# Shaping a nanobody against Streptomyces DsbA

The starting design is a 122-residue nanobody modelled against the disulfide bond formation protein DsbA from Streptomyces. Every structure and binding effect described here is computed, and none is measured.

Target sequence: MDHSPAVLDFWCELQCPDCRTALADLHALRERYGDRLEVRLRHFPLEKHKHAYAAAQAAEEAFTQGRGWAYTEAVLETTGDLAARGEPYLVRTAEALGLDAEEFDTALIDGRHLLAVDADQAEGRAIGVTGTPTYVIGGERLDGGQGQEGLRARIEEIADRLLAGA

Starting nanobody: QVQLVESGGGLVQAGGSLRLSCAASGRTFKIYLMGWFRQAPGKERDIVAAINLRSGITYYADSVKGRFTISRDNAKNTVYLQMNSLKPEDTAVYYCNAQERRDSGSPSYHSWGQGTQVTVSS

Backbone model:
């Protein structure tokens, strides 16, 4: 099959507990679809979370260094530590994953990722994202916060349709 | 594979103006963000202004809001920084930066220019 993968945009905020919970669904989707489903991290920092913006920038630097998803998942798994320890925790997590900690710390200071995060947030608002997690696949926006039932099954239904029609 | 060439720097009296240009060449079709950073002697490099080439949405550091304007000419793959009411503390090397949107789990890619000196005398 020479078809392009189905694309799932995962609108996420790294201090969000519901995004942490969503990791199980993302792992299941990756296991089911493999390379046929491309999961993209899209930033939607929430104003109520003090370190949301810094964590989004940190994730972008981790993508620059080739470990973006590993970093993102590590931070999501430890949201309480980020809340308690702040930005030094972001650098220590990068170091624990073998990333270049000096370049990582520089990237959090010099603003190189600010516009990428702002651009995601602005696009998210433009398409109706109001909270995290939110999934976009096949042109359909699915709200993943606040206990949406059957969410993974709906994502799978859309993905199957896209892959069948490709 | 993107090359960035800055121009327009120089020496100017406080209160004066300069216009910086940054022309992008090479594989420019994935560039979606361009911006300006600056580094004064003994200080960290810091963002000044940036623009989304598709939407036109802009960002400015607080220290330059109201004085600097970033703009684009997409036909020339060029961005400009109009710098008005210049102050001695604006003295720095100004670097152009371009960012490609990452796909999938691909690395984010940034390209940097070699810099152009801006010196503001009192």
């Amino acid at each position: 099959m020479d078809h392009s993968p189905a694309v799932l945009d995962f609108w996420c905020e790294l201090q969000c507990p519901d995004c942490r919970t969503a990791l199980a669904d993302l792992h299941a989707l990756r296991e089911r679809y493999g390379d046929r489903l491309e999961v993209r991290l899209r930033h939607f920092p929430l104003e109520k979370h003090k370190h949301a913006y810094a964590a989004a920038q940190a994730a972008e630097e981790a993508f620059t260094q080739g470990r973006g998803w590993a970093y993102t998942e590590a931070v999501l798994e430890t949201t309480g530590d980020l809340a308690a320890r702040g930005e030094p925790y972001l650098v220590r997590t990068a170091e624990a994953l073998g990333l270049d900690a000096e370049e990582f710390d520089t990237a959090l200071i010099d603003g190189r990722h600010l516009l990428a995060v702002d651009a995601d947030q602005a696009e998210g608002r433009a398409i109706g994202v109001t909270g995290t997690p939110t999934y976009v696949i096949g042109g359909e926006r699915l709200d993943g916060g606040q206990g949406q039932e059957g969410l993974r099954a709906r994502i799978e239904e859309i993905a199957d349709r896209l892959l069948a029609g490709a | 594979q993107v090359q960035l060439v800055e121009s327009g720097g120089g020496l100017v009296q406080a209160g004066g103006s300069l216009r910086l240009s940054c022309a992008a060449s090479g594989r420019t079709f994935k560039i979606y963000l361009m911006g300006w950073f600056r580094q004064a002697p003994g200080k960290e490099r810091d963002i000044v202004a940036a623009i989304n080439l598709r939407s036109g949405i802009t960002y400015y550091a607080d220290s330059v809001k109201g004085r600097f304007t970033i703009s684009r000419d997409n036909a020339k793959n060029t961005v400009y920084l109009q710098m008005n009411s210049l102050k001695p503390e604006d003295t720095a090397v100004y670097y152009c930066n371009a960012q490609e949107r990452r796909d999938s789990g691909s690395p984010s890619y940034h390209s940097w220019g070699q810099g152009t000196q801006v010196t503001v005398s009192s």

Numbering runs sequentially along each chain, without an antibody scheme. The nanobody's framework and first two binding loops, CDR1 and CDR2, rest against the target's largely helical stretch from Asp110 to Ala116. CDR3 reaches the target's Glu60, Phe63 and Thr64 and a strand running through Glu38 to Arg42. Each candidate changes the baseline, the best nanobody so far.

## Tyr32Trp, Arg101Lys and Arg102Phe

Could these changes boost affinity for the target? No, they likely reduce it. In the baseline, Tyr32 only grazes the target, but Arg101 forms salt bridges with the target's Asp120 and Glu123, and Arg102 with its Glu60. Phenylalanine cannot pair with an acid, which may matter, but the candidate has no reliable pose to inspect.

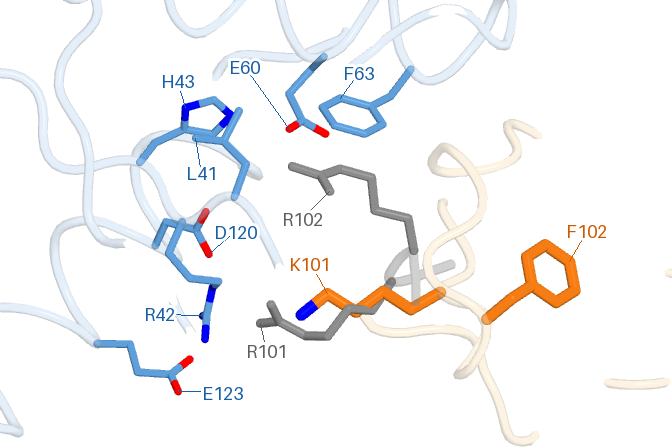
Arg101Lys and Arg102Phe are overlaid on the earlier pose near the target's Glu60, Asp120 and Glu123, with old side chains gray, new ones orange and target residues blue. Here and below, any dashes link polar atoms that lie close in one sampled model; the text goes by what most predictions agree on, which may be fewer bonds.

## Leu33Ile and Ile57Leu

Would these swaps hurt how the nanobody sticks? No, they should help greatly. In CDR1, Ile33 sits against the target's Leu115 and Ala116, as leucine did. In CDR2, Ile57 only brushed the target's Ala122, whereas Leu57 nestles against Leu115, Asp118 and Ala119. Branching farther from the backbone may suit this helix face, though neither change is tested alone. Both enter the baseline.

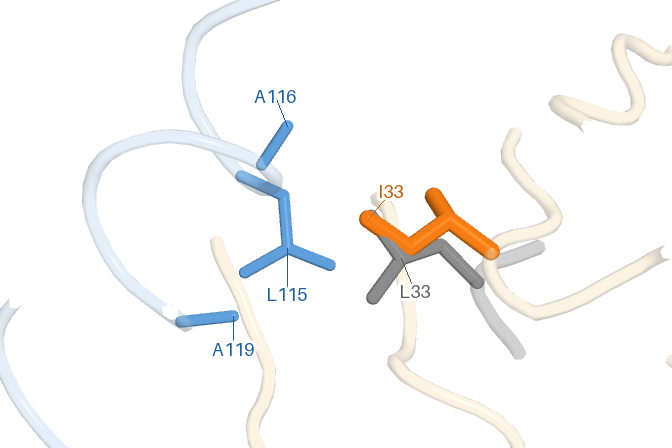
Leu33Ile is shown beside the target's Leu115, Ala116 and Ala119.

## Leu57Trp, Arg102Trp and Pro107His

Does this trio impair binding? Yes, severely, in the prediction. It replaces Leu57 on the helix, Arg102 with its bridge to the target's Glu60, and CDR3's Pro107 against the target's Thr64. The bulky rings may not fit, but no dependable pose emerges to confirm that.

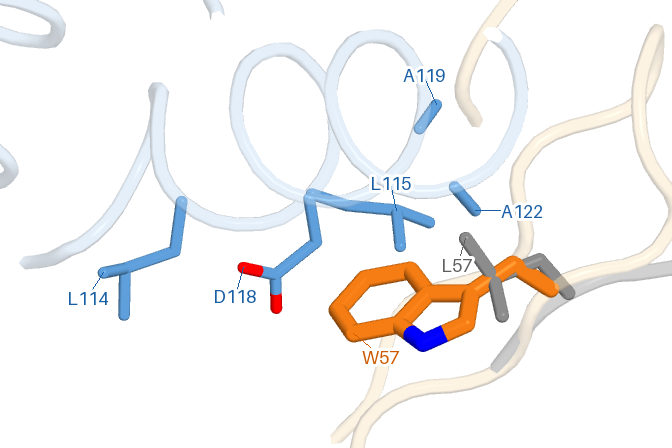
Leu57Trp is overlaid on the earlier pose near the target's Leu115, Asp118 and Ala119.

## Ser55Asp, Tyr59Arg and Asp103Glu

Is this candidate expected to keep, gain or lose binding? It is likely to gain. Like the tyrosine before it, Arg59 in CDR2 lies against the target's Leu114, and it adds a salt bridge to Asp118. A long chain with a positive tip suits a greasy residue beside an acid, making this the likeliest explanation. Position 55 still has no lasting contact, and position 103 still skims the target's Glu38. All three changes carry forward.

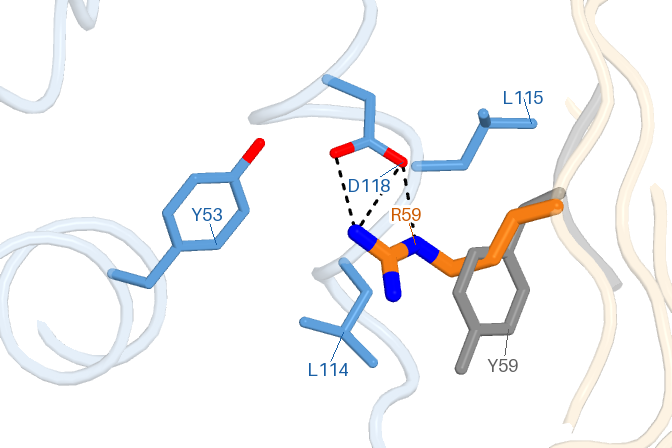
Tyr59Arg is shown with the target's Tyr53, Leu114, Leu115 and Asp118.

## Asn52Pro and Arg59Met

How does this pair stack up against the baseline? Far behind, in predicted binding. Uncharged Met59 gives up both the bridge to the target's Asp118 and the packing on Leu114. Pro52 loses asparagine's faint contacts with the helix, and the nanobody's Leu57 loses its packing too, suggesting a wider disturbance of CDR2.

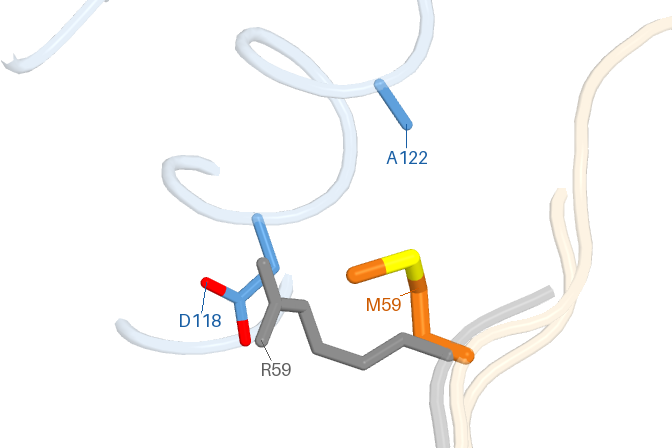
Arg59Met is shown near the target's Asp118 and Ala122, with the old binder overlaid on the new pose.

## Arg101Lys, Ser104Asn and Ser108Asp

Could these CDR3 changes strengthen binding? No, they likely weaken it greatly. In the baseline, Arg101 now lies near the target's like-charged Arg42, and lysine keeps that charge. Ser104 and Ser108 make backbone hydrogen bonds to the target's Glu38 and Thr64. Larger side chains might unsettle those bonds, but without a trustworthy pose the cause stays open.

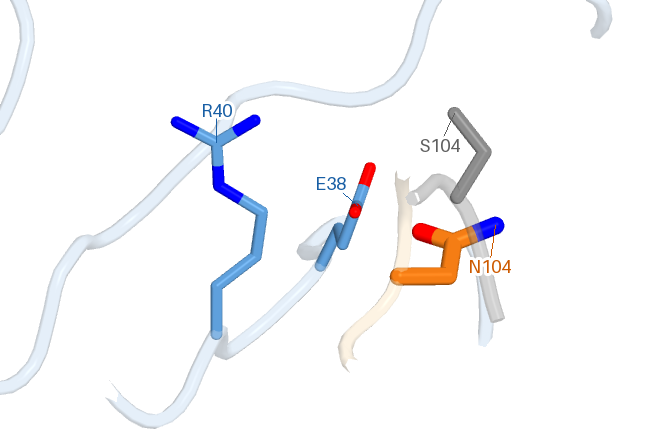
Ser104Asn is shown beside the target's Glu38 and Arg40.

## Arg59Thr, Gln99Tyr and Arg101Lys

Would this combination loosen the nanobody's hold? Yes, it is predicted to hurt badly. In CDR3, Tyr99 turns glutamine's light contacts into a hydrogen bond with the target's Glu60 and packing on Ala116, while Lys101 stays near Arg42. But short, neutral Thr59 trades the target's Leu114 and Asp118 for Leu115, and the nanobody's Ser108 loses its backbone bond to Thr64. The losses apparently outweigh the new contacts.

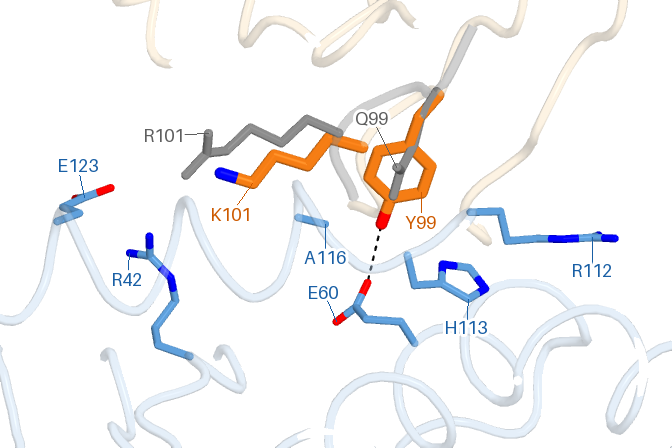
Gln99Tyr and Arg101Lys are shown near the target's Arg42, Glu60 and Ala116.

## Gln99Trp, Glu103Ala and His110Gln

Do these substitutions impair binding? Yes, the predicted loss is large. The nanobody's Gln99 and Glu103 make only glancing contacts, but its His110, in CDR3, rests against the target's Arg112 and His113 and hydrogen-bonds to the latter. Losing that ring or crowding the site with tryptophan could be responsible, though the candidate's pose is too uncertain to tell.

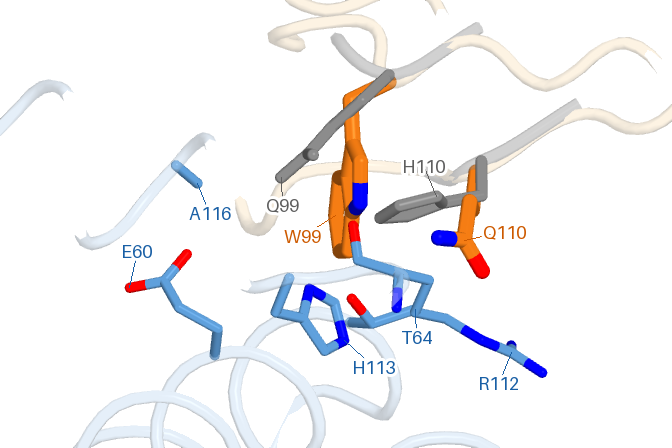
Gln99Trp and His110Gln are overlaid on the earlier pose near the target's Glu60, Arg112 and His113.

## Ile33Glu and Thr58Tyr

Should this pair keep, gain or lose binding? It is likely to lose a great deal. Ile33 covers the target's Leu115 and Ala116, while Thr58 in CDR2 scarcely reaches Leu115. Burying a charge against nonpolar residues is usually costly, so Glu33 is the natural suspect, although no credible pose is available.

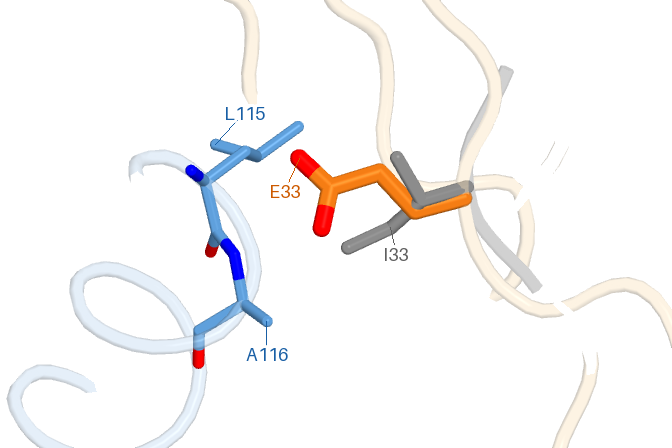
Ile33Glu is overlaid on the earlier pose beside the target's Leu115 and Ala116.

## Glu103Tyr, Ser104Pro and Tyr109Lys

Where does this candidate stand against the baseline? Ahead of it, in predicted binding. The nanobody's Glu103 only skimmed the target's Glu38, a fellow acid. Tyr103 hydrogen-bonds to it and lies against Arg40, a good use of a hydroxyl-bearing ring. Pro104 gives up serine's backbone bond to Glu38, and position 109 remains without a stable partner.

Elsewhere in CDR3, Arg101 takes over the bridge to the target's Glu60 from Arg102, and Gln99 bonds to the backbone of the target's Arg112. The gain may belong to this whole rearrangement. All three changes join the baseline.

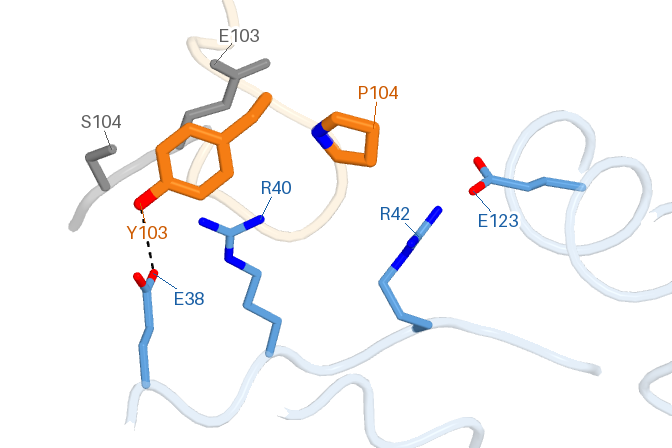
Ser104Pro and Glu103Tyr are shown near the target's Glu38, Arg40 and Arg42, with the old binder overlaid on the new pose.

## Arg59Ile, Arg101Val and Pro104Leu

Could these nonpolar replacements tighten binding? No, they likely reduce it sharply. Ile59 lies against the target's Leu114 and Leu115 but cannot pair with Asp118. Val101 loses the bridge to Glu60, which the nanobody's Arg102 resumes, and Leu104, like proline, only brushes the strand. Hydrogen bonds from the nanobody's Tyr103 and the Ser108 backbone also vanish. The added packing seems a poor exchange for these polar contacts.

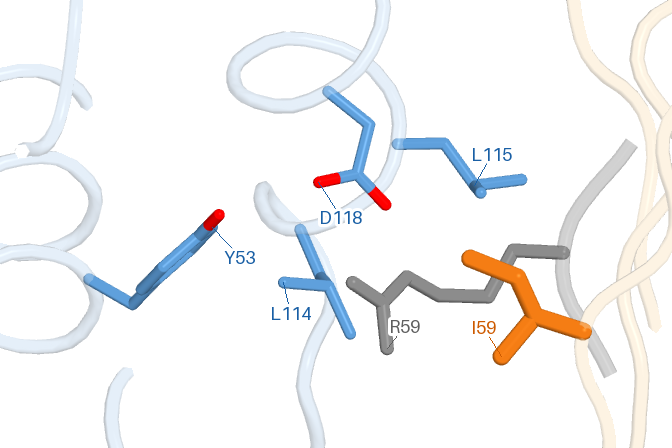
Arg59Ile is shown with the target's Leu114, Leu115 and Asp118.

## Gly105Gln and His110Glu

Would these CDR3 changes hurt binding? Yes, they are predicted to hurt considerably. Gln105 loses glycine's light touch on the strand. Glu110 swaps histidine's packing for a salt bridge with the target's Arg112 and contact with Thr64, but it also approaches the target's Glu61 and Glu103. Repulsion may explain why the pose shifts, with the nanobody's Arg101 and Tyr103 losing their bonds to Glu60 and Glu38.

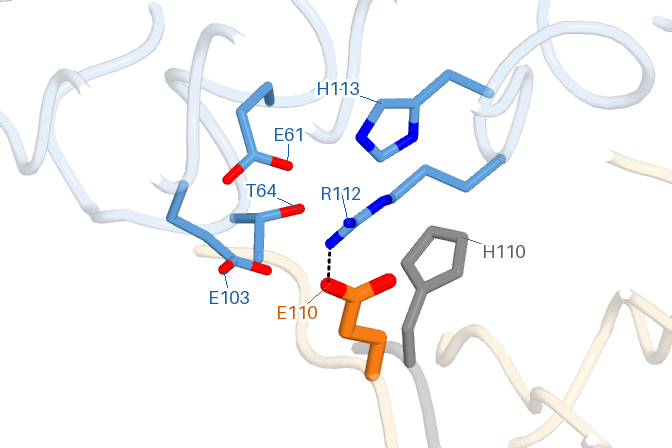
His110Glu is shown among the target's Glu61, Thr64, Glu103, Arg112 and His113.

## Leu57Arg, Arg59Lys and Tyr103Asp

Does this set weaken binding? Yes, greatly, according to the prediction. Lys59 preserves both contacts with the target's Leu114 and Asp118, which points suspicion elsewhere. Arg57 only grazes the helix that leucine fitted against. Asp103 loses tyrosine's hold on the target's Glu38 and Arg40, and the nanobody's Arg101 leaves Glu60 for Glu123, near the like-charged Arg42.

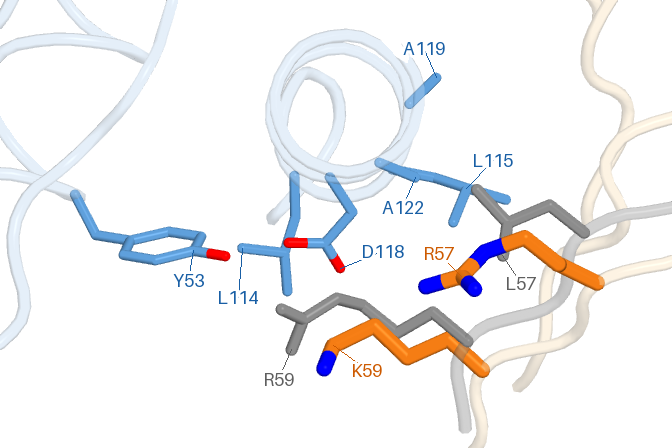
Leu57Arg and Arg59Lys are shown near the target's Leu114, Leu115, Asp118 and Ala122.

## Ala50Gln, Asn52Arg and Leu57Val

Are these CDR2 changes expected to keep, gain or lose binding? They are likely to lose some. Gln50 retains alanine's contact with the target's Leu115 and adds hydrogen bonds to the backbone of Arg112 and Leu115, while Arg52 settles against Ala119. Shorter Val57, however, hardly reaches Leu115 and loses Asp118 and Ala119. That lost packing may outweigh the additions.

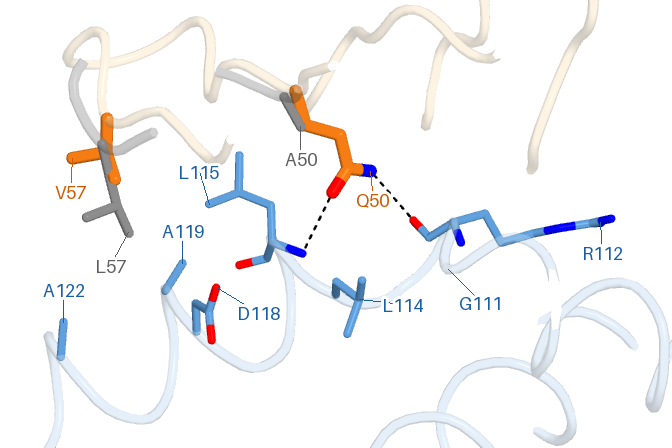
Ala50Gln and Leu57Val are shown near the target's Arg112, Leu115, Asp118 and Ala119.

## Ile51Met, Arg59Tyr and His110Arg

How does this candidate compare with the baseline? It falls far behind in predicted binding. The nanobody docks differently: Arg110 leaves histidine's place by the target's Arg112 and His113 and takes over Leu114 and Asp118 from position 59. Tyr59 moves to Ala119, and Met51 in CDR2 loses isoleucine's faint contact with Leu115. A positive charge beside the target's Arg112 may have disfavored the original pose.

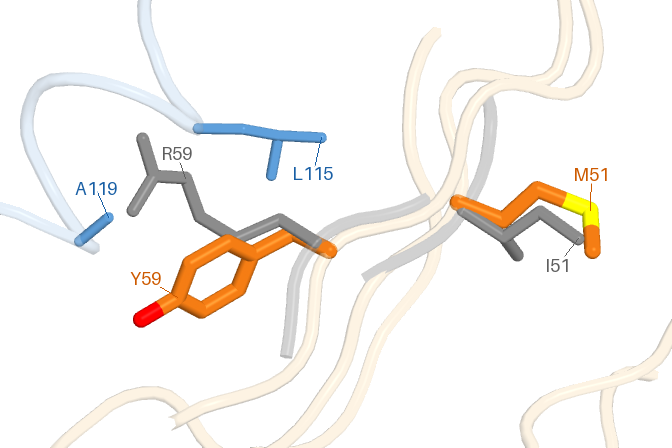
Arg59Tyr and Ile51Met are shown near the target's Leu115 and Ala119, with the old binder overlaid on the new pose.

## The resulting design

The best design carries Leu33Ile, Ser55Asp, Ile57Leu, Tyr59Arg, Asp103Tyr, Ser104Pro and Tyr109Lys relative to the start. Its predicted binding is far better, and its interface is modelled with confidence.

Final nanobody: QVQLVESGGGLVQAGGSLRLSCAASGRTFKIYIMGWFRQAPGKERDIVAAINLRDGLTRYADSVKGRFTISRDNAKNTVYLQMNSLKPEDTAVYYCNAQERRYPGSPSKHSWGQGTQVTVSS

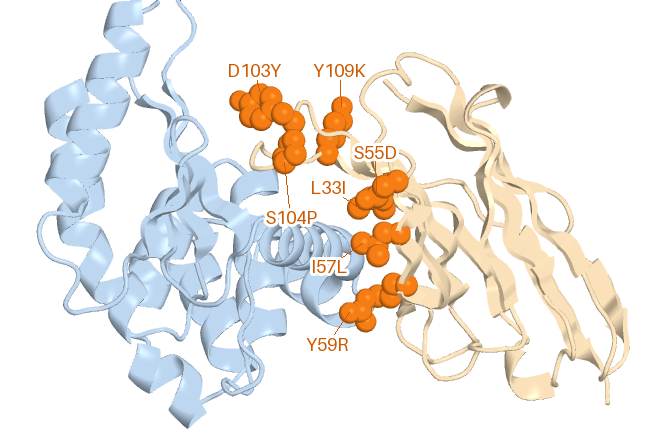
The whole final complex shows the target in pale blue and the binder in pale orange, with side chains that differ from the start as orange spheres.

## What this target wants

Because the changes come in groups, preferences at single positions are inferences. The predictions favor medium-sized nonpolar side chains, Ile33 and Leu57, against the target's Leu115, Ala116 and Ala119, with Ala50 alongside. At binder position 59 they favor a long positive side chain spanning the target's Leu114 and Asp118. Framework residues Phe37, Arg45 and Ile47, never varied, hold the target's Asp110 to Arg112.

In CDR3, the predictions favor Arg101 paired with the target's Glu60, Tyr103 across its Glu38 and Arg40, Pro107 and Ser108 against its Phe63 and Thr64, and His110 against its Arg112 and His113.

They argue against an acid at binder position 33, a shorter, bulkier or charged residue at 57, a neutral one at 59, and either charge at 110. A new salt bridge or hydrogen bond is no assurance of better predicted binding when established contacts are lost with it.